# Designing a minibinder against PilT

A lone tyrosine marks this site on the twitching motility protein PilT from Eubacteriales. It sits in a loop just past a helix bearing two glycines, with hydrophobic and charged side chains on either flank.

Target sequence: MVTLIAGKKGTGKSKEIVKMANDMVAQVKGDAIFIDDDNRAMYDLLHELRFINIKEFPIETGEEFLGFICGLISNNYDIQKIFIDGILNCVKIEPDRLPAWFKKIEDISTAFSVDFIITMNYELPLPEALQNYMR

The starting binder is a helical protein of 85 residues: MSENARRLLENAAKLVEILLSFEDEELLDVVRAKKKVIRRFGNFESFKSKRRREGSSEEREEFRAYLDLLMEILDFLEARAEASQ

Here is the predicted structure of the unmutated complex.
């Protein structure tokens, strides 16, 4: 399942996704991954969550990020949840490409039974194609 | 074939199906990023799952063969994507 938390910068999305990750990690039998564009959230996360700073990898585009996600799953097929804080700070995705990008995330989610929880700085309203992912 | 090897082959098939769903222009970036992750995390010692701590030598060998197969497939897909550029 893909869950999108979207809204303007400064509306508490990073705090919300950190709280969600900490609340949910006890229910994960396999592994849970938390991806961010800097290390600040790491200090608030329970150490059961595997933290990844995306800036340690030469990943700049939405397609490169999808390859990165596929690489993580190739290396660990016990991943059950992936939290992504600030997807548009992590990588560059043109607004008109967002529906196709989220469809690929959904395809990966379905194929491997991985739940994605994603925050996105975006001035509402969302395109109609993305509204089905909204929490 | 062992249960572990069967599961690894099923996962490889799913990964390939996802990769083949990308347009050729997109596929090159996807494949290159995936190869970087596999190289970075190697044999999964630093990324090993909570449930795989007790892997036998046979299971570790099966996993290595699986990663080798994936890298061969990724090399093929990379070449295909480059040819269509």
């Amino acid at each position: 399942m893909v869950t999108l938390i979207a809204g303007k910068k400064g509306t508490g999305k990073s705090k919300e996704i950190v709280k969600m990750a900490n609340d949910m990690v006890a229910q994960v039998k396999g592994d849970a991954i938390f991806i961010d564009d800097d290390n600040r959230a790491m200090y608030d996360l329970l150490h059961e969550l595997r933290f990844i700073n995306i800036k340690e990898f030469p990943i700049e585009t939405g397609e490169e990020f999808l390859g990165f996600i596929c690489g993580l799953i190739s290396n660990n097929y016990d991943i059950q949840k992936i939290f992504i804080d600030g997807i548009l700070n992590c990588v560059k995705i043109e607004p008109d490409r967002l529906p196709a990008w989220f469809k690929k995330i959904e395809d990966i989610s379905t194929a491997f039974s991985v739940d994605f929880i994603i925050t996105m700085n975006y001035e509402l309203p969302l395109p109609e194609a993305l509204q089905n992912y909204m929490r | 074939m062992s249960e572990n090897a069967r599961r690894l082959l099923e996962n490889a098939a799913k990964l390939v199906e996802i990769l083949l769903s990308f347009e050729d222009e997109e596929l090159l970036d996807v494949v290159r990023a995936k190869k970087k992750v596999i190289r970075r995390f190697g044999n999964f010692e630093s990324f090993k799952s909570k449930r795989r701590r007790e892997g036998s030598s046979e299971e570790r060998e099966e996993f290595r063969a699986y990663l080798d197969l994936l890298m061969e497939i990724l090399d093929f897909l990379e070449a295909r994507a480059e040819a269509s550029q």

Every structure here is computed, and every verdict on binding comes from a predicted interface score, not a measurement. Each variant is made from the working design, the best so far, and replaces it only by outperforming it.

## 1. Positions 11 and 22

Binder Asn11, in helix 1, lies against target Tyr77, while Phe22, in the following loop, contacts target Leu66 and Lys104. What happens with tryptophan in place of Asn11 and tyrosine in place of Phe22?

Computed binding goes down. The tryptophan reaches target Ile73, Tyr77 and Phe112, and the tyrosine keeps the old partners. Binder Arg40 loses its salt bridge to target Glu56, but neither edit can be singled out.

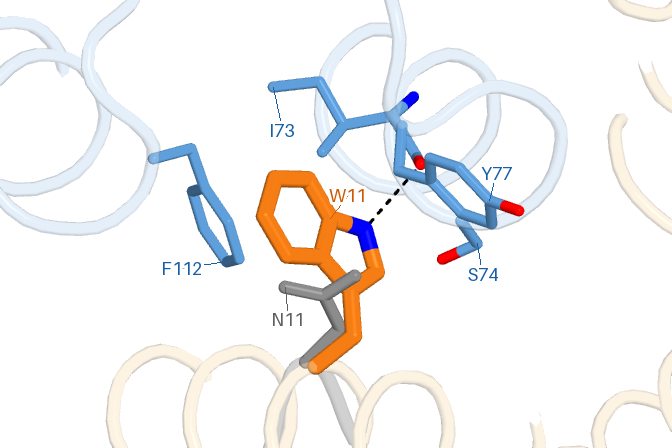
Tryptophan (orange) in place of binder Asn11 (gray), with target Ile73, Ser74, Tyr77 and Phe112 (blue). Only one of the repeated predictions is pictured each time, with dashes for its possible hydrogen bonds; the description keeps to bonds found in a majority of the models.

## 2. Position 47

The binder's loop residue Phe47 rests on target Ile33, Arg50 and Leu72, and its backbone hydrogen-bonds to Asn76. How does aspartate in place of Phe47 fare?

The variant underperforms in silico. Aspartate makes no lasting contact, probably because a short, charged side chain suits this largely hydrophobic patch poorly.

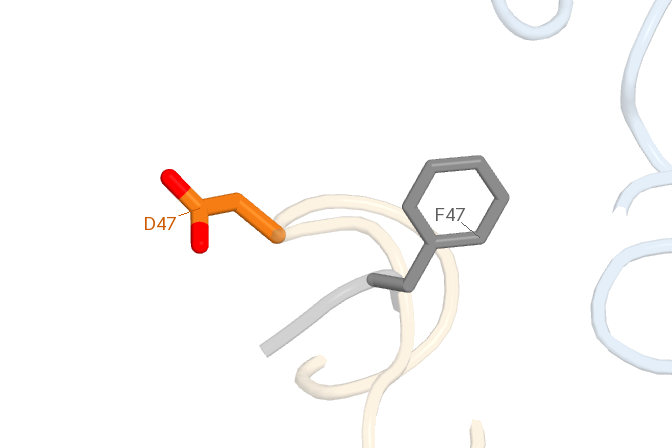
Aspartate in place of binder Phe47, with the old binder overlaid on the new pose.

## 3. Positions 4 and 22

Binder Asn4, in helix 1, has no steady partner, while Phe22 meets target Leu66 and Lys104. What follows from lysine in place of Asn4 and leucine in place of Phe22?

The modelled interface deteriorates sharply, and the binder can no longer be placed reliably. Losing the aromatic ring is a plausible cause, though the edits are not separated.

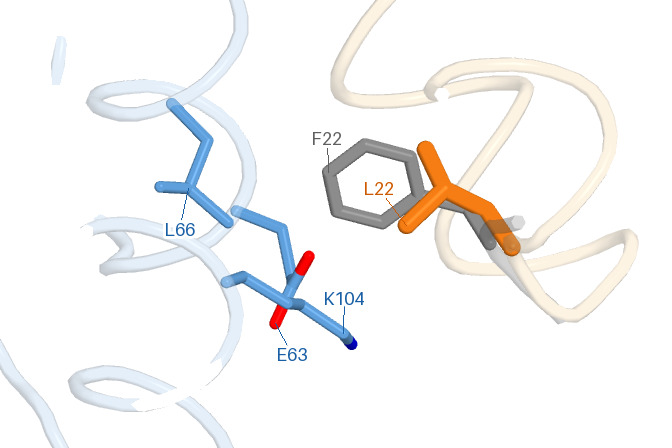
Leucine in place of binder Phe22, with target Glu63, Leu66 and Lys104.

## 4. Position 70

Binder Leu70, in helix 4, only grazes target Ser74. What does tyrosine in place of Leu70 do?

It is inferior by the score. The ring does settle against Ser74, and binder Ile18 trades target Asp107 for Phe112. These contacts do not explain the decline.

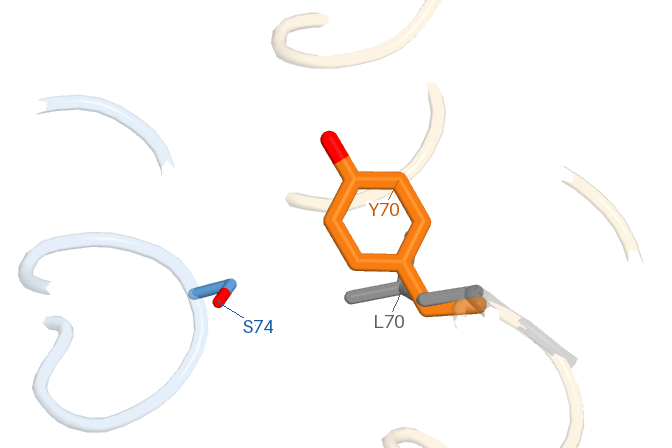
Tyrosine in place of binder Leu70, beside target Ser74.

## 5. Positions 37 and 52

Binder Val37, in helix 2, covers target Phe68, Gly71 and Leu72; Arg52, in helix 3, has no stable contact. What comes of serine in place of both Val37 and Arg52?

Computed binding holds about level. Ser37 hydrogen-bonds to the backbone of target Phe68 and Leu72, perhaps offsetting lost hydrophobic surface. Ser52 stays unengaged.

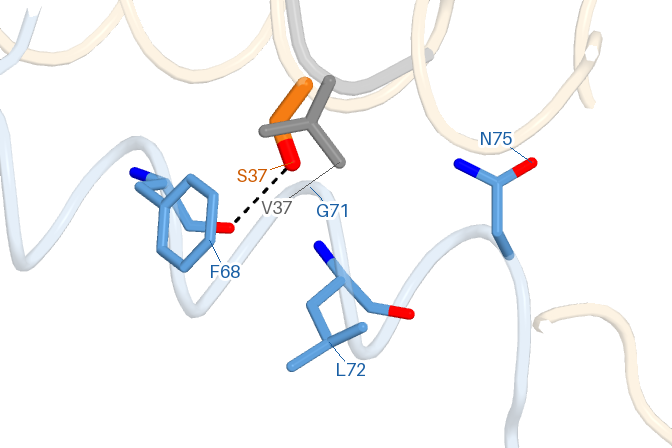
Serine in place of binder Val37, with target Phe68, Gly71, Leu72 and Asn75.

## 6. Position 52

Binder Arg52 has no regular partner on the target. How does leucine in place of Arg52 compare?

The two are about equal by the score. Leucine finds no partner either, which probably explains why dropping the charge matters so little.

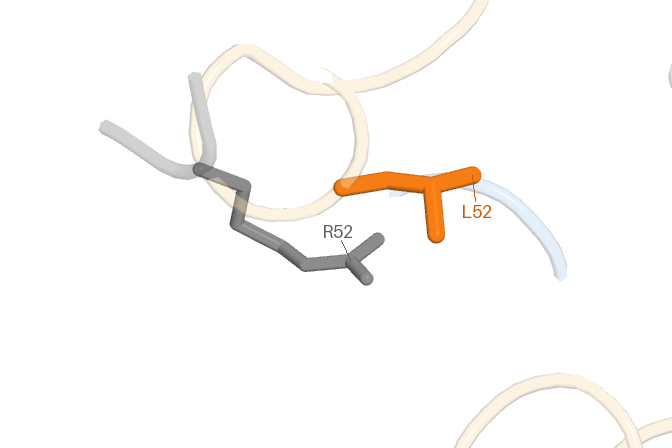
Leucine in place of binder Arg52, with the old binder overlaid on the new pose.

## 7. Position 47

Binder Phe47 sits against target Ile33, Arg50 and Leu72. What is the effect of leucine in place of Phe47?

The modelled interface is about as good as before. Leucine contacts target Ile52, and its backbone hydrogen-bonds to Arg50 and Asn76. A sizeable hydrophobic side chain apparently serves here without being aromatic.

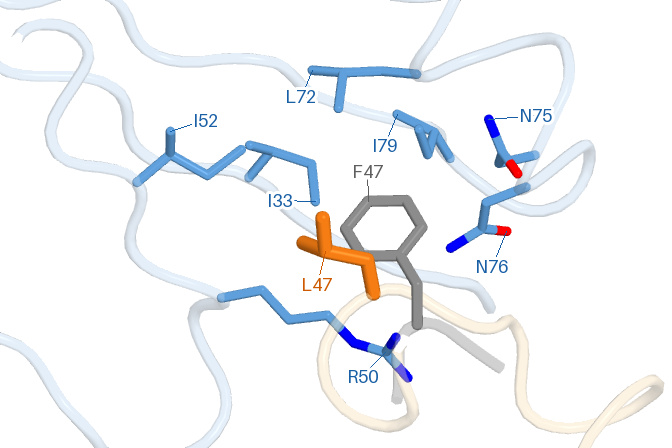
Leucine in place of binder Phe47, with target Ile33, Arg50, Ile52, Leu72 and Asn76.

## 8. Positions 44 and 51

The binder's loop residue Phe44 has no steady target contact, while Arg51, in helix 3, forms a salt bridge with target Asp78. What about arginine in place of Phe44 and methionine in place of Arg51?

The variant ties in silico, near enough. Arg44 stays free, and Met51 leans on target Tyr77. That contact and new hydrogen bonds from neighbouring binder residues may compensate for the salt bridge.

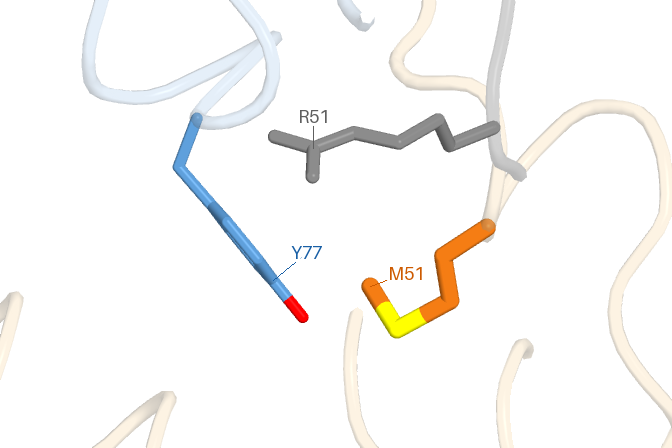
Methionine in place of binder Arg51, near target Tyr77, with the old binder overlaid on the new pose.

## 9. Position 22

Binder Phe22 touches target Leu66 and Lys104. What results from alanine in place of Phe22?

Computed binding goes down steeply, and no trustworthy pose emerges. This lone edit suggests that the ring is an anchor, covering the leucine and the lysine's hydrocarbon stem as a methyl group cannot.

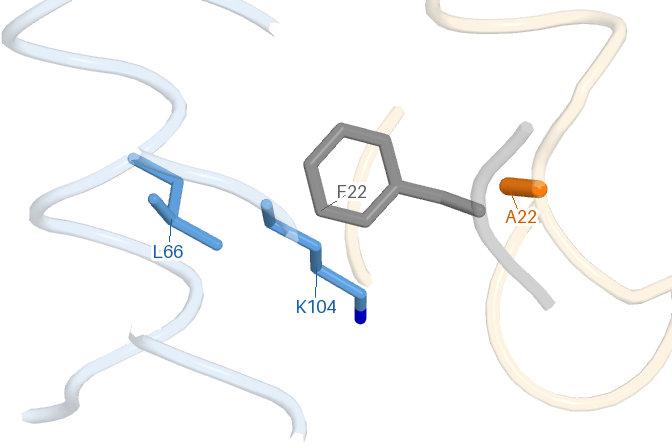
Alanine in place of binder Phe22, with target Leu66 and Lys104.

## 10. Position 15

Binder Leu15, in helix 1, meets target Ser74 and Phe112. How does the design respond to lysine in place of Leu15?

The modelled interface deteriorates. Lysine keeps both partners and adds target Ile73, but placing a charge among nonpolar groups probably costs more than the contact repays.

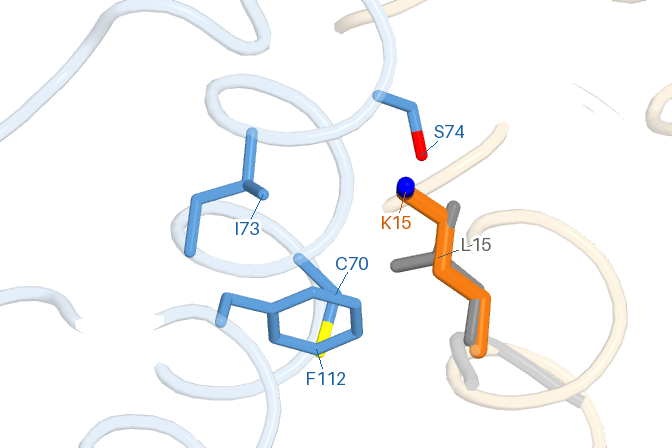
Lysine in place of binder Leu15, with target Cys70, Ile73, Ser74 and Phe112.

## 11. Positions 18 and 22

Binder Ile18, in helix 1, rests on target Asp107 and Ile108, and Phe22 on target Leu66 and Lys104. What happens with serine in place of Ile18 and tyrosine in place of Phe22?

The variant is far inferior by the score, and its placement becomes uncertain. Serine may leave Ile108 uncovered, although the tyrosine could share the blame.

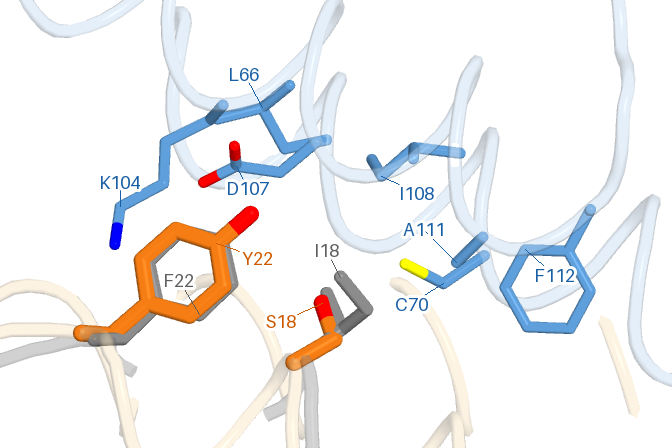
Serine in place of binder Ile18 and tyrosine in place of Phe22, laid onto the earlier pose, with target Leu66, Lys104, Asp107 and Ile108.

## 12. Position 36

Binder Lys36, in helix 2, lies against target Pro58. What does leucine in place of Lys36 do?

Computed binding goes up, and Leu36 joins the working design. Leucine contacts target Phe57 as well as Pro58, and probably suits these nonpolar rings better than lysine does. The gain comes despite losing binder Arg40's salt bridge to target Glu56.

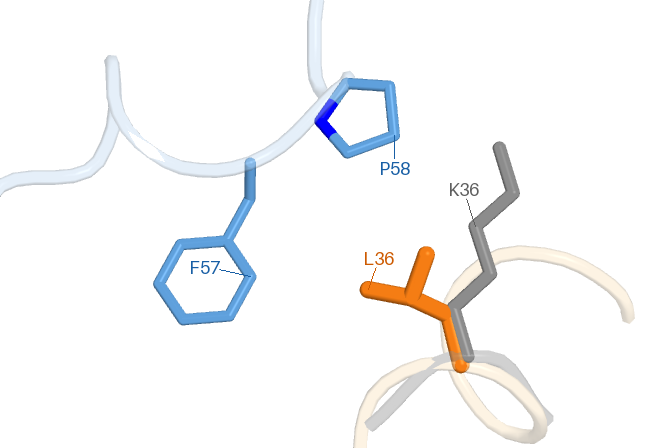
Leucine in place of binder Lys36, with target Phe57 and Pro58.

## 13. Positions 18 and 22

Binder Ile18 contacts target Asp107 and Ile108, while Phe22 contacts target Leu66 and Lys104. What follows from alanine in place of Ile18 and tyrosine in place of Phe22?

The variant underperforms badly in silico. The binder shifts, Ala18 loses its hold, and Tyr22 retains only target Lys104. Alanine and serine both lack isoleucine's bulk, a likely common cause, though tyrosine accompanies each.

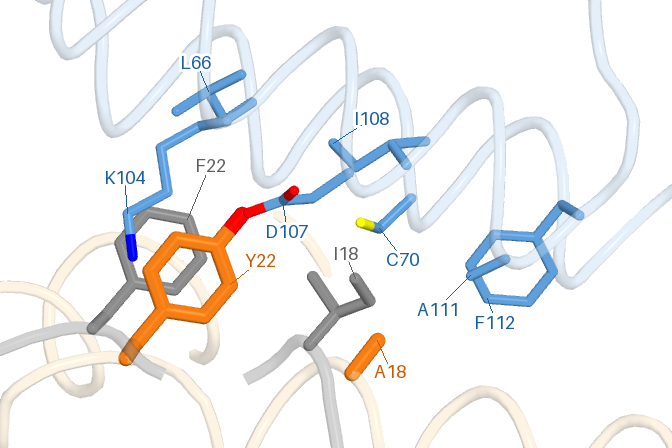
Alanine in place of binder Ile18 and tyrosine in place of Phe22, with target Leu66, Lys104, Asp107 and Ile108.

## 14. Positions 8 and 47

Binder Leu8, in helix 1, touches target Tyr77, and Phe47 now lies on target Ile33, Ile52 and Leu72. How do phenylalanine in place of Leu8 and isoleucine in place of Phe47 fare?

Computed binding goes down. Phe8 keeps Tyr77, but Ile47 leaves the hydrophobic patch for target Asn75 and Asn76. Its branched shape may fit poorly, though either edit could be responsible.

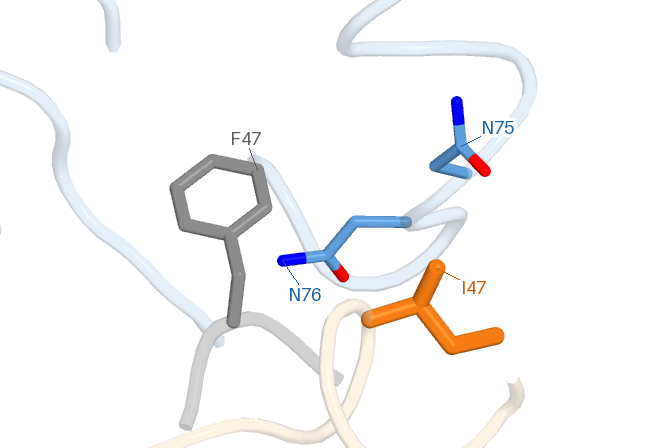
Isoleucine in place of binder Phe47, near target Asn75 and Asn76, with the old binder overlaid on the new pose.

## 15. Position 34

Binder Lys34, in helix 2, runs across target Gly67, Cys70 and Gly71 and hydrogen-bonds to Ser74. What is the effect of phenylalanine in place of Lys34?

The modelled interface improves greatly, and Phe34 is carried forward. The ring covers the same residues without the hydrogen bond. Glycines leave a flat, open stretch on a helix, which a rigid ring probably fills better than a flexible, charged chain.

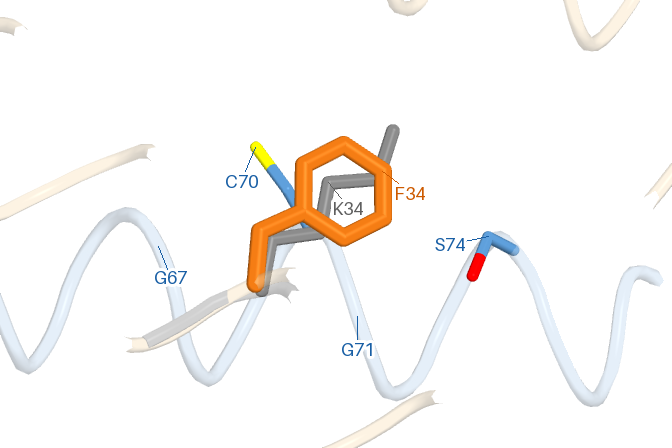
Phenylalanine in place of binder Lys34, with target Gly67, Cys70, Gly71 and Ser74.

## 16. Positions 36 and 38

In binder helix 2, Leu36 touches target Pro58, and Ile38 brushes target Ser74 and Asn75. What comes of methionine in place of Leu36 and leucine in place of Ile38?

Computed binding hardly moves. Methionine contacts target Phe57 and Ile59, while Leu38 remains marginal. Both edits preserve hydrophobic character, which may be enough.

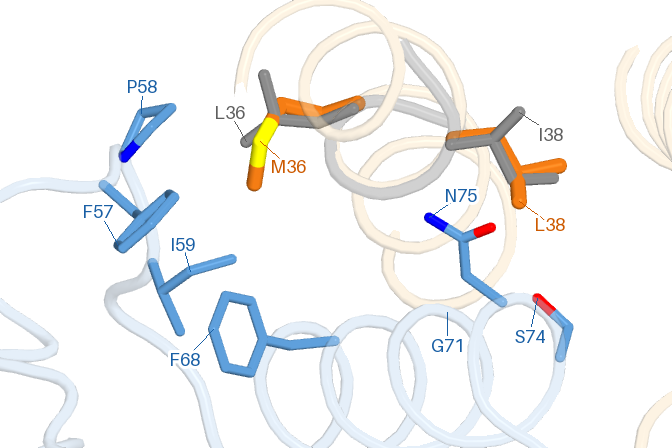
Methionine in place of binder Leu36 and leucine in place of Ile38, with target Phe57, Pro58, Ile59, Gly71 and Ser74.

## 17. Position 66

Binder Tyr66, in helix 4, touches target Ser74 and hydrogen-bonds to its backbone. How does phenylalanine in place of Tyr66 compare?

It performs about equally in silico. Phenylalanine has no steady contact, so the hydrogen bond appears dispensable.

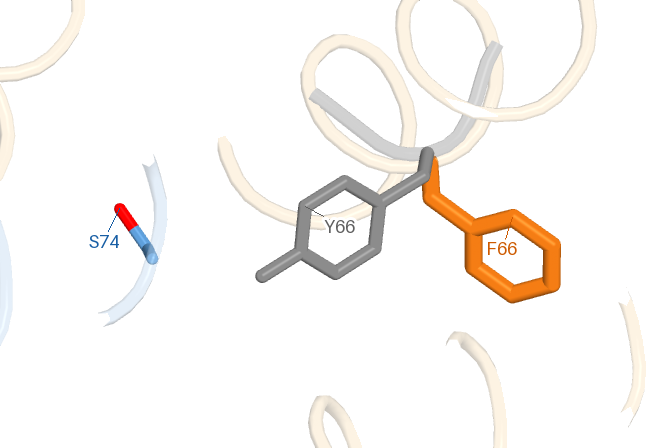
Phenylalanine in place of binder Tyr66, near target Ser74.

## 18. Position 22

Binder Phe22 still contacts target Leu66 and Lys104. What does tyrosine in place of Phe22 do alone?

The modelled interface is essentially level. The ring stays on Lys104, though it leaves Leu66. This tolerance points toward the edits at binder positions 11 and 18 as the causes of the earlier losses, although the working design has since changed.

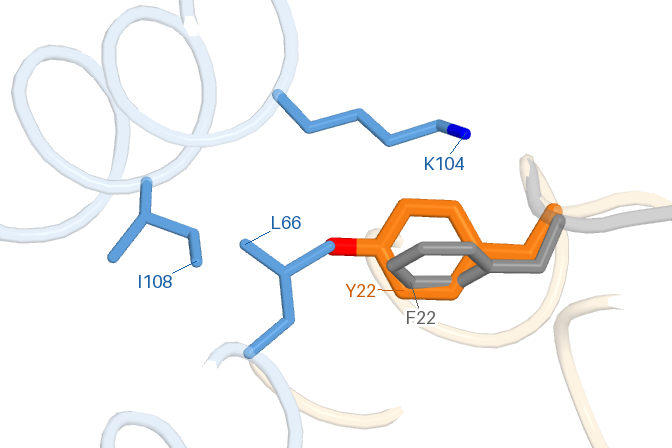
Tyrosine in place of binder Phe22, with target Leu66, Lys104 and Ile108.

## 19. Positions 15 and 52

Binder Leu15 now meets target Cys70, Ser74 and Phe112, while Arg52 skims target Asn75. What happens with phenylalanine in place of Leu15 and glutamine in place of Arg52?

The variant is superior by the score, and both edits are kept. Phe15 adds target Ile73, while Gln52 rests on target Tyr77 and hydrogen-bonds to the backbone of Asn75 and Tyr77. Fuller packing, the new bonds or both may account for the gain.

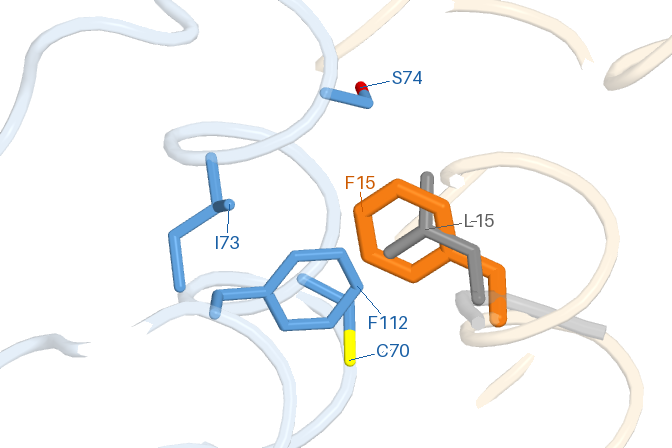
Phenylalanine in place of binder Leu15, with target Cys70, Ile73, Ser74 and Phe112.

## What this target wants

The best design carries Phe15, Phe34, Leu36 and Gln52, and far outperforms the start in silico: MSENARRLLENAAKFVEILLSFEDEELLDVVRAFKLVIRRFGNFESFKSKRQREGSSEEREEFRAYLDLLMEILDFLEARAEASQ

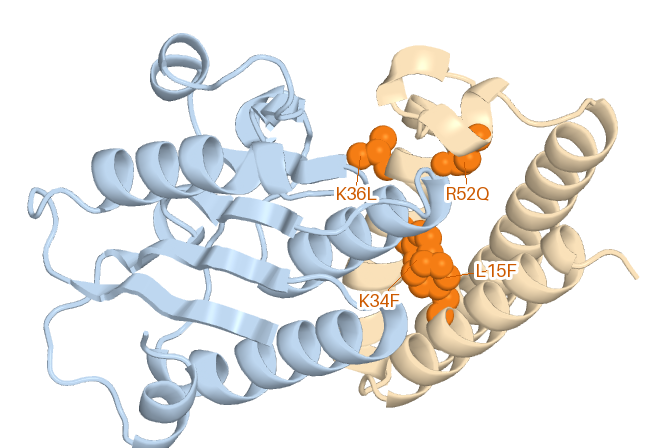
The final complex, with the target pale blue, the binder pale orange and side chains that differ from the start as orange spheres.

The predictions favor hydrophobic cover on and around the target's glycine-bearing helix. Binder position 34 does best with phenylalanine over target Gly67 and Gly71, and position 22 with an aromatic ring against target Lys104. Position 18 appears to need isoleucine's bulk against target Ile108.

Leucine or methionine suits binder position 36 beside target Phe57 and Pro58, and phenylalanine or leucine suits position 47. Phenylalanine at 15, facing target Phe112, is favored together with glutamine at 52, which bonds to the target's loop backbone.

The predictions argue against charge at binder positions 15, 34, 36 and 47, small side chains at 18 and 22, and tyrosine at 70. The salt bridges to target Glu56 and Asp78 seem expendable, and an added contact alone does not guarantee better computed binding.